Side-chain swaps in a minibinder against a DUF2004 domain

A glutamate, the last residue but one of the target chain, lay in a strand at the modelled binding site, with aspartates close by and a patch of tryptophans to one side. The target was a DUF2004 domain-containing protein from Streptomycetaceae, and the binder was an 87-residue miniprotein. All structures and binding effects described here were computed rather than measured, and may be mistaken.

Target sequence: MTTIEHARFGRLETGALHDPDVVWQGTAQLADGEVEVRLWAGPSSAPDAEELDALAARLTDLPALDTAARHALRAHLHEDRGFLDFHLDELDDSETVGRLVREAAGGEVGADAFVAAMRLSSVGLWLGGLSDEPPVVLDYTFEPDLGDQLLAVRATRDGAVASVDRES

Starting binder: GYILEMKLLDPRARERISLELLLEAEDGDDLFDAEVRVFRKDPDGETRIAVFRLRATLSEIHREVKRGLEEELGRPVRLSYGKIRRR

This is the structural model for those sequences.
Amino acid sequence: MTTIEHARFGRLETGALHDPDVVWQGTAQLADGEVEVRLWAGPSSAPDAEELDALAARLTDLPALDTAARHALRAHLHEDRGFLDFHLDELDDSETVGRLVREAAGGEVGADAFVAAMRLSSVGLWLGGLSDEPPVVLDYTFEPDLGDQLLAVRATRDGAVASVDRES
Amino acid sequence: GYILEMKLLDPRARERISLELLLEAEDGDDLFDAEVRVFRKDPDGETRIAVFRLRATLSEIHREVKRGLEEELGRPVRLSYGKIRRR
């Protein structure tokens, strides 16, 4: 059993994990609503105060990180139409999608309008030992009842956006 | 030919599994002859644990791989579409 105390995350128990699991859960506030946040640990995770401080700072800076992530989302959608094509052309309810995006953006349907209509649905913070991927994961969704694709933006502990992945 | 890397992005996965897709298609064709290689990442390195071959669109390939992984792991998974590049 390994435990550590942190001002933001409280008491974390990581040394007894058999599988990756959420070791802390909370929320953060953005202008358009509340966002669920999860801190993940794996069996090999051994966090120290420096790592936890860096991850907590991402929550303090979440509005700025969201802005940077949305810039990356727009760039991604201009380069790779897969997400747009799925929602506008391939879904059974694609006409509904087009209408909802026009209503949300107040104009033409495209990459910028889609990013404006998407929500930051959750934030994942990954402790070391889980993956060598950037540990801050921002999940963006559009109308998840209509389609199961999402865009995941990964950022470093310092808040630098590193990648955008289309997933389902 | 092309390479497409798909990643299993589920933090709860006990094994680190990664995928590599090697694709062949004629110019303008949306059907790919795909070889899907499945790797397990261990502390000592990567081990190729399966190879599948199919002819399908990229969306169909993603769907078939996701379904196969969900059967293998017994739970829903998050699977990236990745980016395609020439090899």
């Amino acid at each position: 059993m390994t435990t550590i105390e942190h001002a933001r995350f409280g008491r974390l128990e990581t040394g007894a994990l058999h599988d990756p699991d959420v070791v802390w859960q909370g929320t953060a506030q953005l202008a358009d609503g509340e966002v669920e946040v999860r801190l993940w640990a794996g069996p090999s995770s051994a966090p120290d105060a420096e790592e936890l401080d860096a991850l907590a700072a991402r929550l303090t800076d979440l509005p700025a990180l969201d802005t940077a992530a949305r810039h990356a989302l727009r760039a991604h959608l201009h380069e790779d139409r897969g997400f747009l094509d799925f929602h506008l052309d391939e879904l059974d309810d694609s006409e509904t999608v087009g209408r909802l995006v026009r209503e949300a953006a107040g104009g033409e349907v495209g990459a910028d309008a889609f990013v404006a209509a998407m929500r930051l649905s959750s934030v994942g913070l990954w402790l070391g030992g889980l993956s060598d991927e950037p540990p801050v994961v921002l999940d963006y969704t559009f109308e998840p009842d209509l389609g199961d694709q999402l865009l995941a933006v990964r950022a470093t502990r310092d808040g630098a956006v590193a990648s955008v992945d289309r997933e389902s | 030919g092309y390479i497409l890397e798909m990643k299993l992005l589920d933090p709860r996965a006990r094994e680190r599994i990664s995928l590599e897709l090697l694709l062949e298609a004629e110019d303008g064709d949306d059907l790919f002859d795909a070889e899907v290689r499945v790797f397990r990442k261990d502390p000592d390195g990567e081990t190729r644990i399966a190879v599948f071959r199919l002819r399908a669109t990229l969306s169909e390939i993603h769907r078939e791989v996701k379904r196969g992984l969900e059967e293998e792991l017994g739970r829903p998974v998050r699977l990236s579409y990745g980016k395609i590049r020439r090899r």

In the starting model, binder Pro11 and Arg12, in the first helix, rested against target Trp40, and Pro11 also met Trp126. A binder loop including Leu79 and Tyr81 made backbone hydrogen bonds to the target's final strand, which carried that glutamate, Glu167. Each step below made one swap in the working design, meaning the best binder so far, and was judged against it.

Step 1. G82R replaced a binder loop glycine that had no lasting contact with the target. Predicted binding deteriorated. Arg82 formed salt bridges to target Glu133 and Asp165, but the neighbouring binder Tyr81 lost its hydrogen bond to Gln149 and its packing against Gln149 and Glu167. Glycine allows backbone shapes that other residues resist, so the loop may have needed it to seat Tyr81. Gly82 was kept.

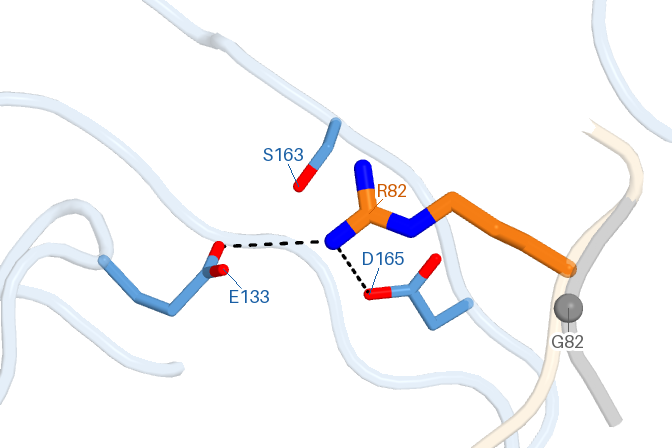
G82R near target Glu133, Ser163 and Asp165, with the old residue in gray, the new one in orange and target residues in blue. Throughout, dashed lines are the polar contacts of just the one model drawn; the text follows the consensus of the predictions, so the two can differ.

Step 2. The L9F variant altered a binder loop leucine that lay against target Glu167. It was predicted to be neither a stronger nor a weaker binder. Phe9 spread across target Ala152, Asp165 and Glu167, while binder Lys7 gained a salt bridge to Asp165 and binder Arg14 lost one to Asp19. A larger nonpolar surface probably had little to gain among carboxylates, and Leu9 stayed.

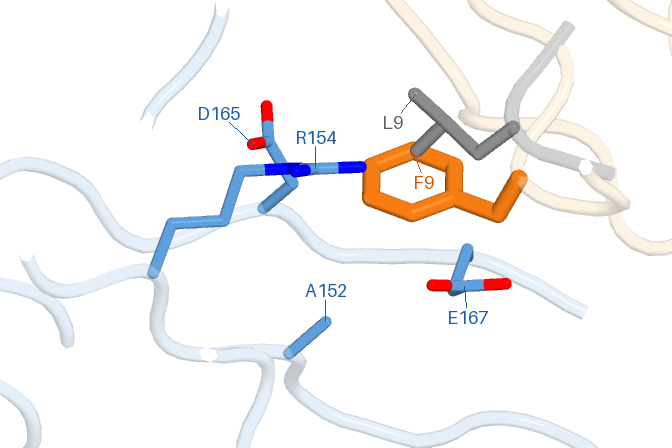
L9F beside target Ala152, Arg154, Asp165 and Glu167.

Step 3. S80Y enlarged a binder loop serine that only grazed target Arg166 and Glu167. Carrying this swap, the binder was severely impaired in predicted binding. The complex could not be modelled with confidence, so no new contacts could be assigned. Position 80 lay between the two residues that paired with the target backbone, and a bulky ring there may have obstructed the pairing. The swap was discarded.

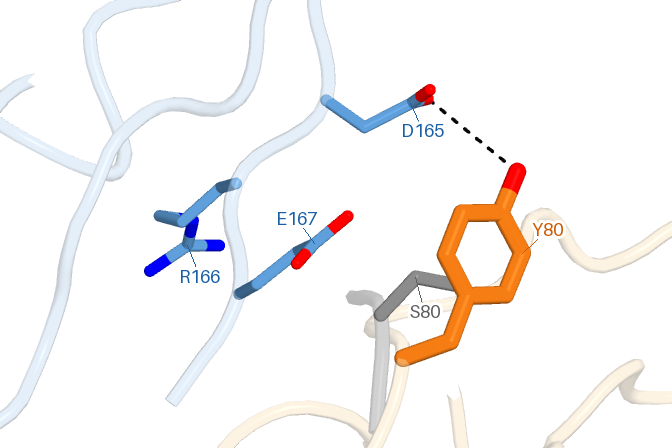
S80Y with target Asp165, Arg166 and Glu167.

Step 4. Y81F removed the hydroxyl from a binder loop tyrosine that hydrogen-bonded to target Gln149 and Ser168, lay against Gln149, Arg166 and Glu167, and paired with the backbone of Arg166. With it in place, the binder plausibly bound about as well, according to the model. Phe81 gave up the hydrogen bonds to Gln149 and Ser168 but retained the packing and the backbone pairing. This suggested that the ring and main chain mattered more than the hydroxyl. The working design kept Tyr81.

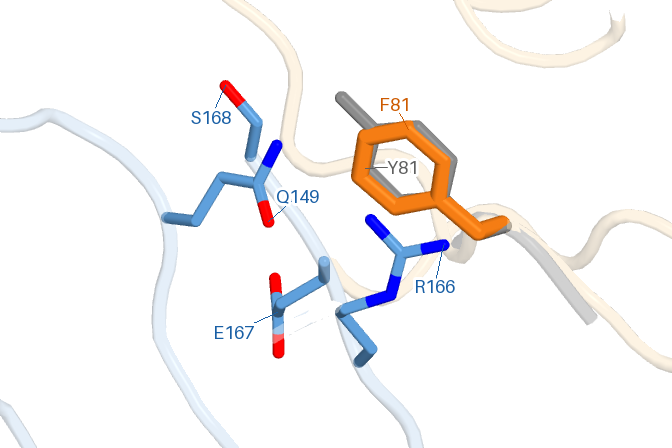
Y81F among target Gln149, Arg166, Glu167 and Ser168.

Step 5. L9R put a positive charge in place of the binder leucine that touched target Glu167. Predicted affinity climbed. Arg9 made salt bridges to target Glu133, Asp165 and Glu167, although it also came near the like-charged Arg154. Binder Arg14 exchanged its salt bridge to Asp19 for one to Glu133, and gained contacts with Trp126 and Ser131. Since phenylalanine had added bulk to no effect, the gain probably came from matching the charge of this acidic surface. L9R entered the working design.

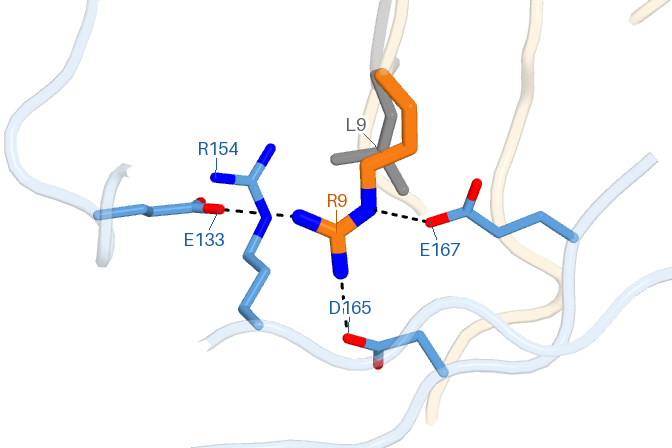
L9R facing target Glu133, Arg154, Asp165 and Glu167.

Step 6. L79K changed a binder loop leucine whose contact with the target was a backbone hydrogen bond to Ser168. Computed binding remained comparable. Lys79 preserved that bond and added another to Ser168, while binder Lys7 lost its salt bridge to target Glu133. Either these changes offset each other or neither mattered much. Leu79 was retained.

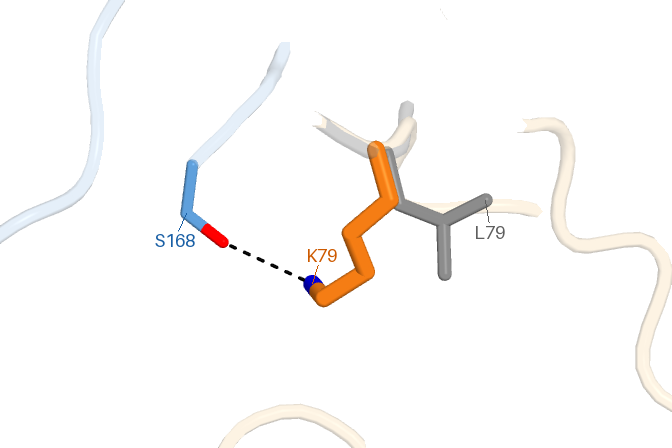
L79K next to target Ser168.

Step 7. The L79F variant placed an aromatic ring at the same position, where leucine paired with the backbone of target Ser168. It was the weaker binder in the prediction. Phe79 kept the backbone bond and made no new contact. The salt bridge from binder Lys7 to target Glu133 disappeared, but that had also happened with L79K at no net cost, so the contacts did not clearly explain the decline. The swap was dropped.

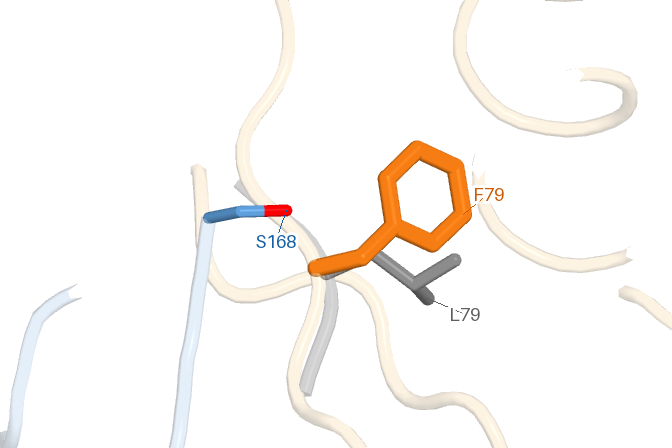
L79F next to target Ser168.

Step 8. Y81W enlarged the binder ring that sat against target Gln149 and the strand from Arg166 to Ser168. The binder was essentially unchanged in predicted binding. Trp81 maintained the backbone pairing with Arg166, lay along Arg166 and Glu167, and hydrogen-bonded to Ser168, but no longer engaged Gln149. Elsewhere, binder His62 gained a hydrogen bond to Ser168 and Lys7 lost its salt bridge to Glu133. Taken with Y81F, this implied that the position accepted aromatic rings of differing size. Tyr81 stayed.

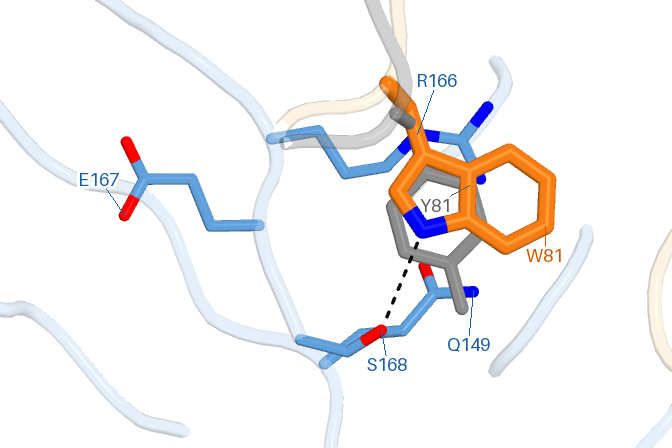
Y81W among target Gln149, Arg166, Glu167 and Ser168.

Step 9. R14Q removed the charge from an arginine in the binder's first helix, which touched target Trp126, hydrogen-bonded to Ser131 and formed a salt bridge to Glu133, close to the positive Arg154. The model suggested that this variant bound about equally well. Gln14 made only glancing contact with Trp126, Ser131 and Glu133. Relief from repulsion by Arg154 may have compensated for the lost interactions in this version of the binder. Arg14 was kept.

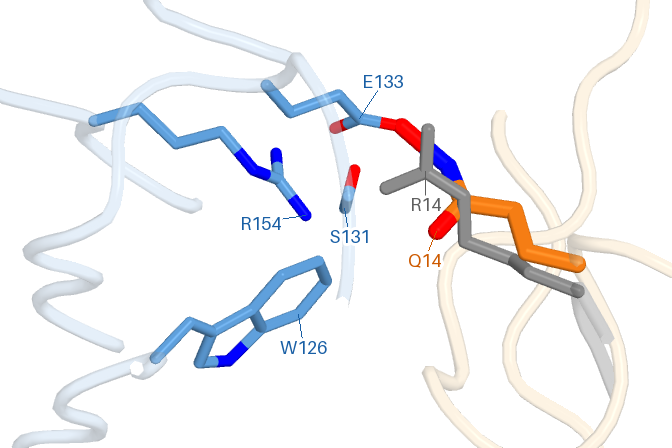
R14Q near target Trp126, Ser131, Glu133 and Arg154.

Step 10. R14Y substituted a ring for the same binder arginine, with its contacts to target Trp126, Ser131 and Glu133. Predicted affinity was preserved. Tyr14 settled against Ser131 and Glu133 and hydrogen-bonded to the latter, while binder Arg12 and Glu15 lost touch with target Pro20. A neutral hydrogen bond apparently could stand in for the salt bridge here, but it offered no advantage, and the swap was not adopted.

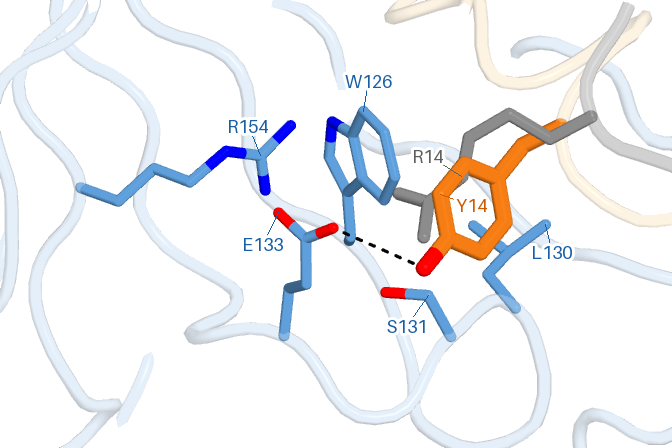
R14Y near target Trp126, Leu130, Ser131, Glu133 and Arg154.

Step 11. R9Y replaced the binder arginine that bridged to target Glu133, Asp165 and Glu167. Modelled binding worsened. Tyr9 lay against target Arg154 and had none of those salt bridges. In the first helix, binder Arg14 drew away from Trp126 and Glu15 from Pro20. The result supported the inference that position 9 benefited from positive charge, for which an aromatic ring was no substitute. Arg9 remained.

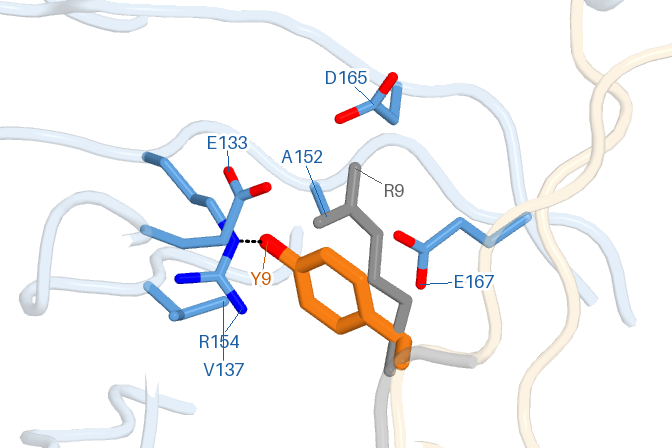
R9Y with target Glu133, Val137, Ala152, Arg154, Asp165 and Glu167.

Step 12. The P11Y variant changed the proline in the binder's first helix that nestled against target Pro20, Trp40 and Trp126. It was predicted to be the weaker binder. Tyr11 still reached both tryptophans but not Pro20. Binder Arg12 also lost Pro20, and Arg14 lost Trp126 and Ser131 while moving against Asp19. Proline's compact ring suits the flat faces of tryptophans, and the larger tyrosine probably displaced the helix. Pro11 was retained.

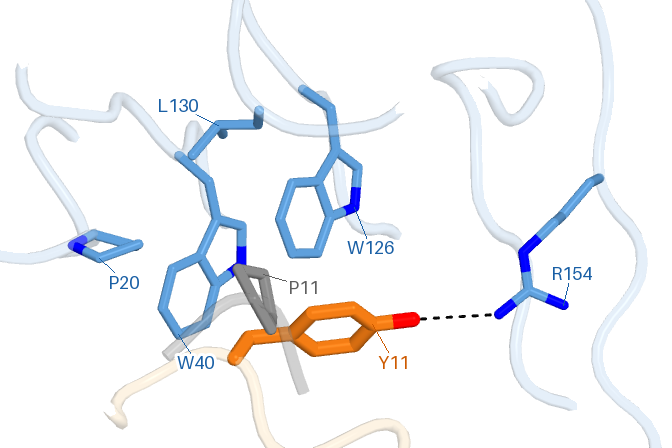
P11Y against target Pro20, Trp40, Trp126, Leu130 and Arg154.

Step 13. R78K shortened a basic binder loop residue that made salt bridges to target Asp139 and Glu167 and lay against Leu150 and Glu167. Carrying this swap, the binder was greatly improved in predicted binding. Lys78 made neither salt bridge, and instead rested along Leu150, Glu167 and Ser168. Binder Arg9 took over Asp139 and kept Glu167, leaving Glu133 and Asp165 and escaping the like charge of Arg154. The two arginines may have been competing for the same acidic patch, with the slimmer lysine freeing Arg9 to take a better position. R78K joined L9R in the working design.

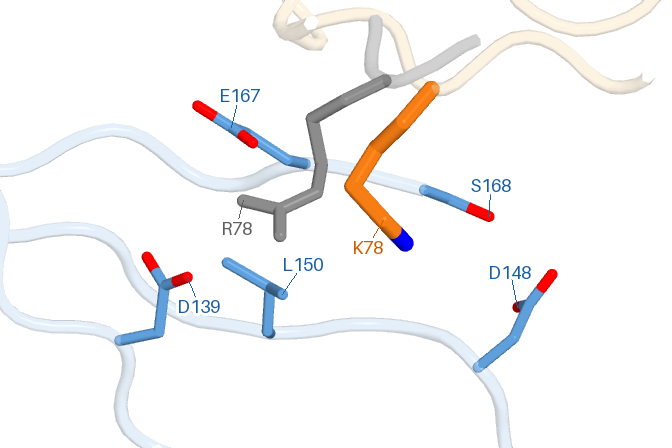
R78K beside target Asp139, Asp148, Leu150, Glu167 and Ser168.

Step 14. R14Y was made again, now alongside Lys78, at a point when binder Arg14 still contacted target Trp126, Ser131 and Glu133. This time the model suggested much poorer binding. Tyr14 lay against target Pro43 instead of Ser131 and Glu133, and binder Glu15 lost Pro20. Because the same swap had been neutral in step 10, its effect evidently depended on the rest of the binder. One possibility was that Arg14's hold on Glu133 mattered more once Arg9 had left that residue. The swap was rejected.

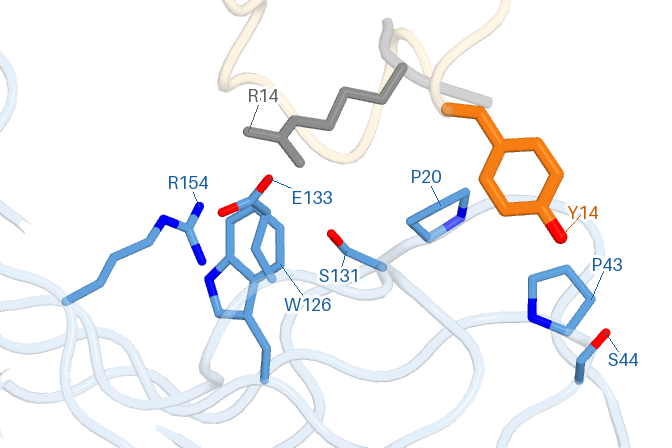
R14Y in the Lys78 binder, with target Pro20, Pro43, Ser44, Trp126, Ser131, Glu133 and Arg154.

Step 15. R14H put a shorter, mostly uncharged side chain in place of the binder arginine that reached target Trp126, Ser131 and Glu133. Predicted affinity fell steeply. His14 merely brushed target Asp19, and binder Glu15 again lost Pro20. New contacts from binder Arg9 to Trp126 and from Tyr81 to Ser168 did not compensate. Like tyrosine in the previous step, histidine failed to engage Ser131 and Glu133, which was consistent with those contacts having grown in importance. Arg14 stayed.

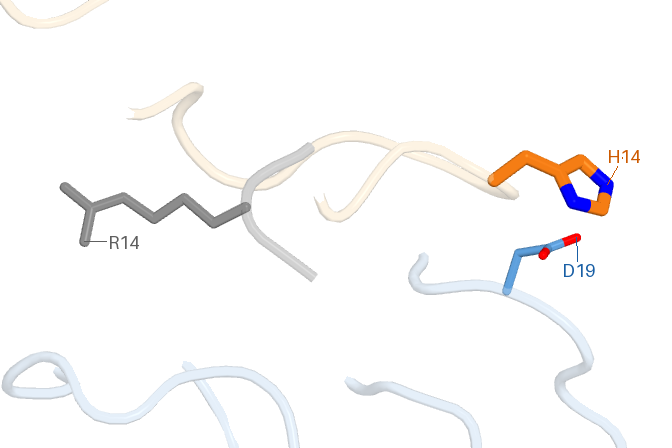
R14H near target Asp19, with the old binder laid onto the new pose.

Step 16. R9M exchanged the binder arginine, now salt-bridged to target Asp139 and Glu167, for a flexible but neutral side chain. Computed binding deteriorated. Met9 lay against Asp165 and Glu167 but could form no salt bridge. Binder Lys7 gained one to Asp165, while Lys78 lost contact with Leu150. Length and flexibility without charge appeared insufficient, in agreement with the other swaps at position 9. Arg9 was kept.

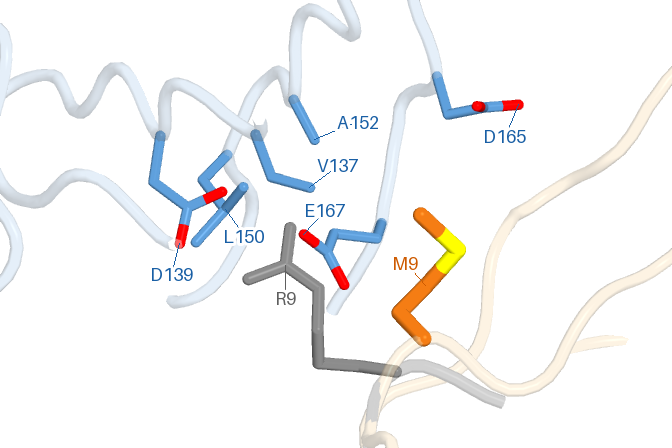
R9M with target Val137, Asp139, Leu150, Ala152, Asp165 and Glu167.

The best design overall was L9R+R78K, from step 13. It was predicted to bind far better than the starting binder, and its interface was modelled with confidence.

Final binder: GYILEMKLRDPRARERISLELLLEAEDGDDLFDAEVRVFRKDPDGETRIAVFRLRATLSEIHREVKRGLEEELGRPVKLSYGKIRRR

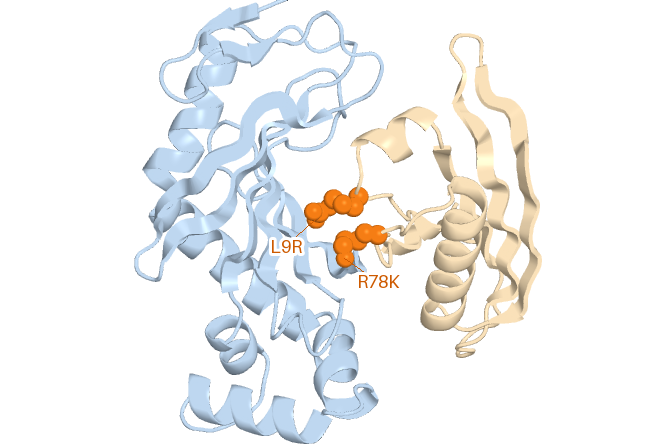
The whole final complex, with the target in pale blue, the binder in pale orange and the side chains changed by L9R+R78K as orange spheres.

Against this target, the predictions favored a well-placed positive charge over added bulk. Binder position 9 did best with arginine, reaching target Asp139 and Glu167, and position 78 with lysine lying along Leu150 and the final strand. In that setting, position 14 needed its arginine, directed at Trp126, Ser131 and Glu133, since tyrosine and histidine were both very costly. Compact Pro11 was preferred to tyrosine against Trp40 and Trp126, with the untested Arg12 beside it bridging to Asp21.

Along the target's final strand, the predictions favored preserving the backbone pairing of binder positions 79 and 81 with Ser168 and Arg166. Leucine or lysine served at 79 and any of tyrosine, phenylalanine or tryptophan at 81, with small Ser80 and Gly82 on either side of the ring. The choices to avoid were neutral side chains at 9, tyrosine at 11 and especially at 80, phenylalanine at 79, and arginine at 82, where new salt bridges came with poorer predicted binding.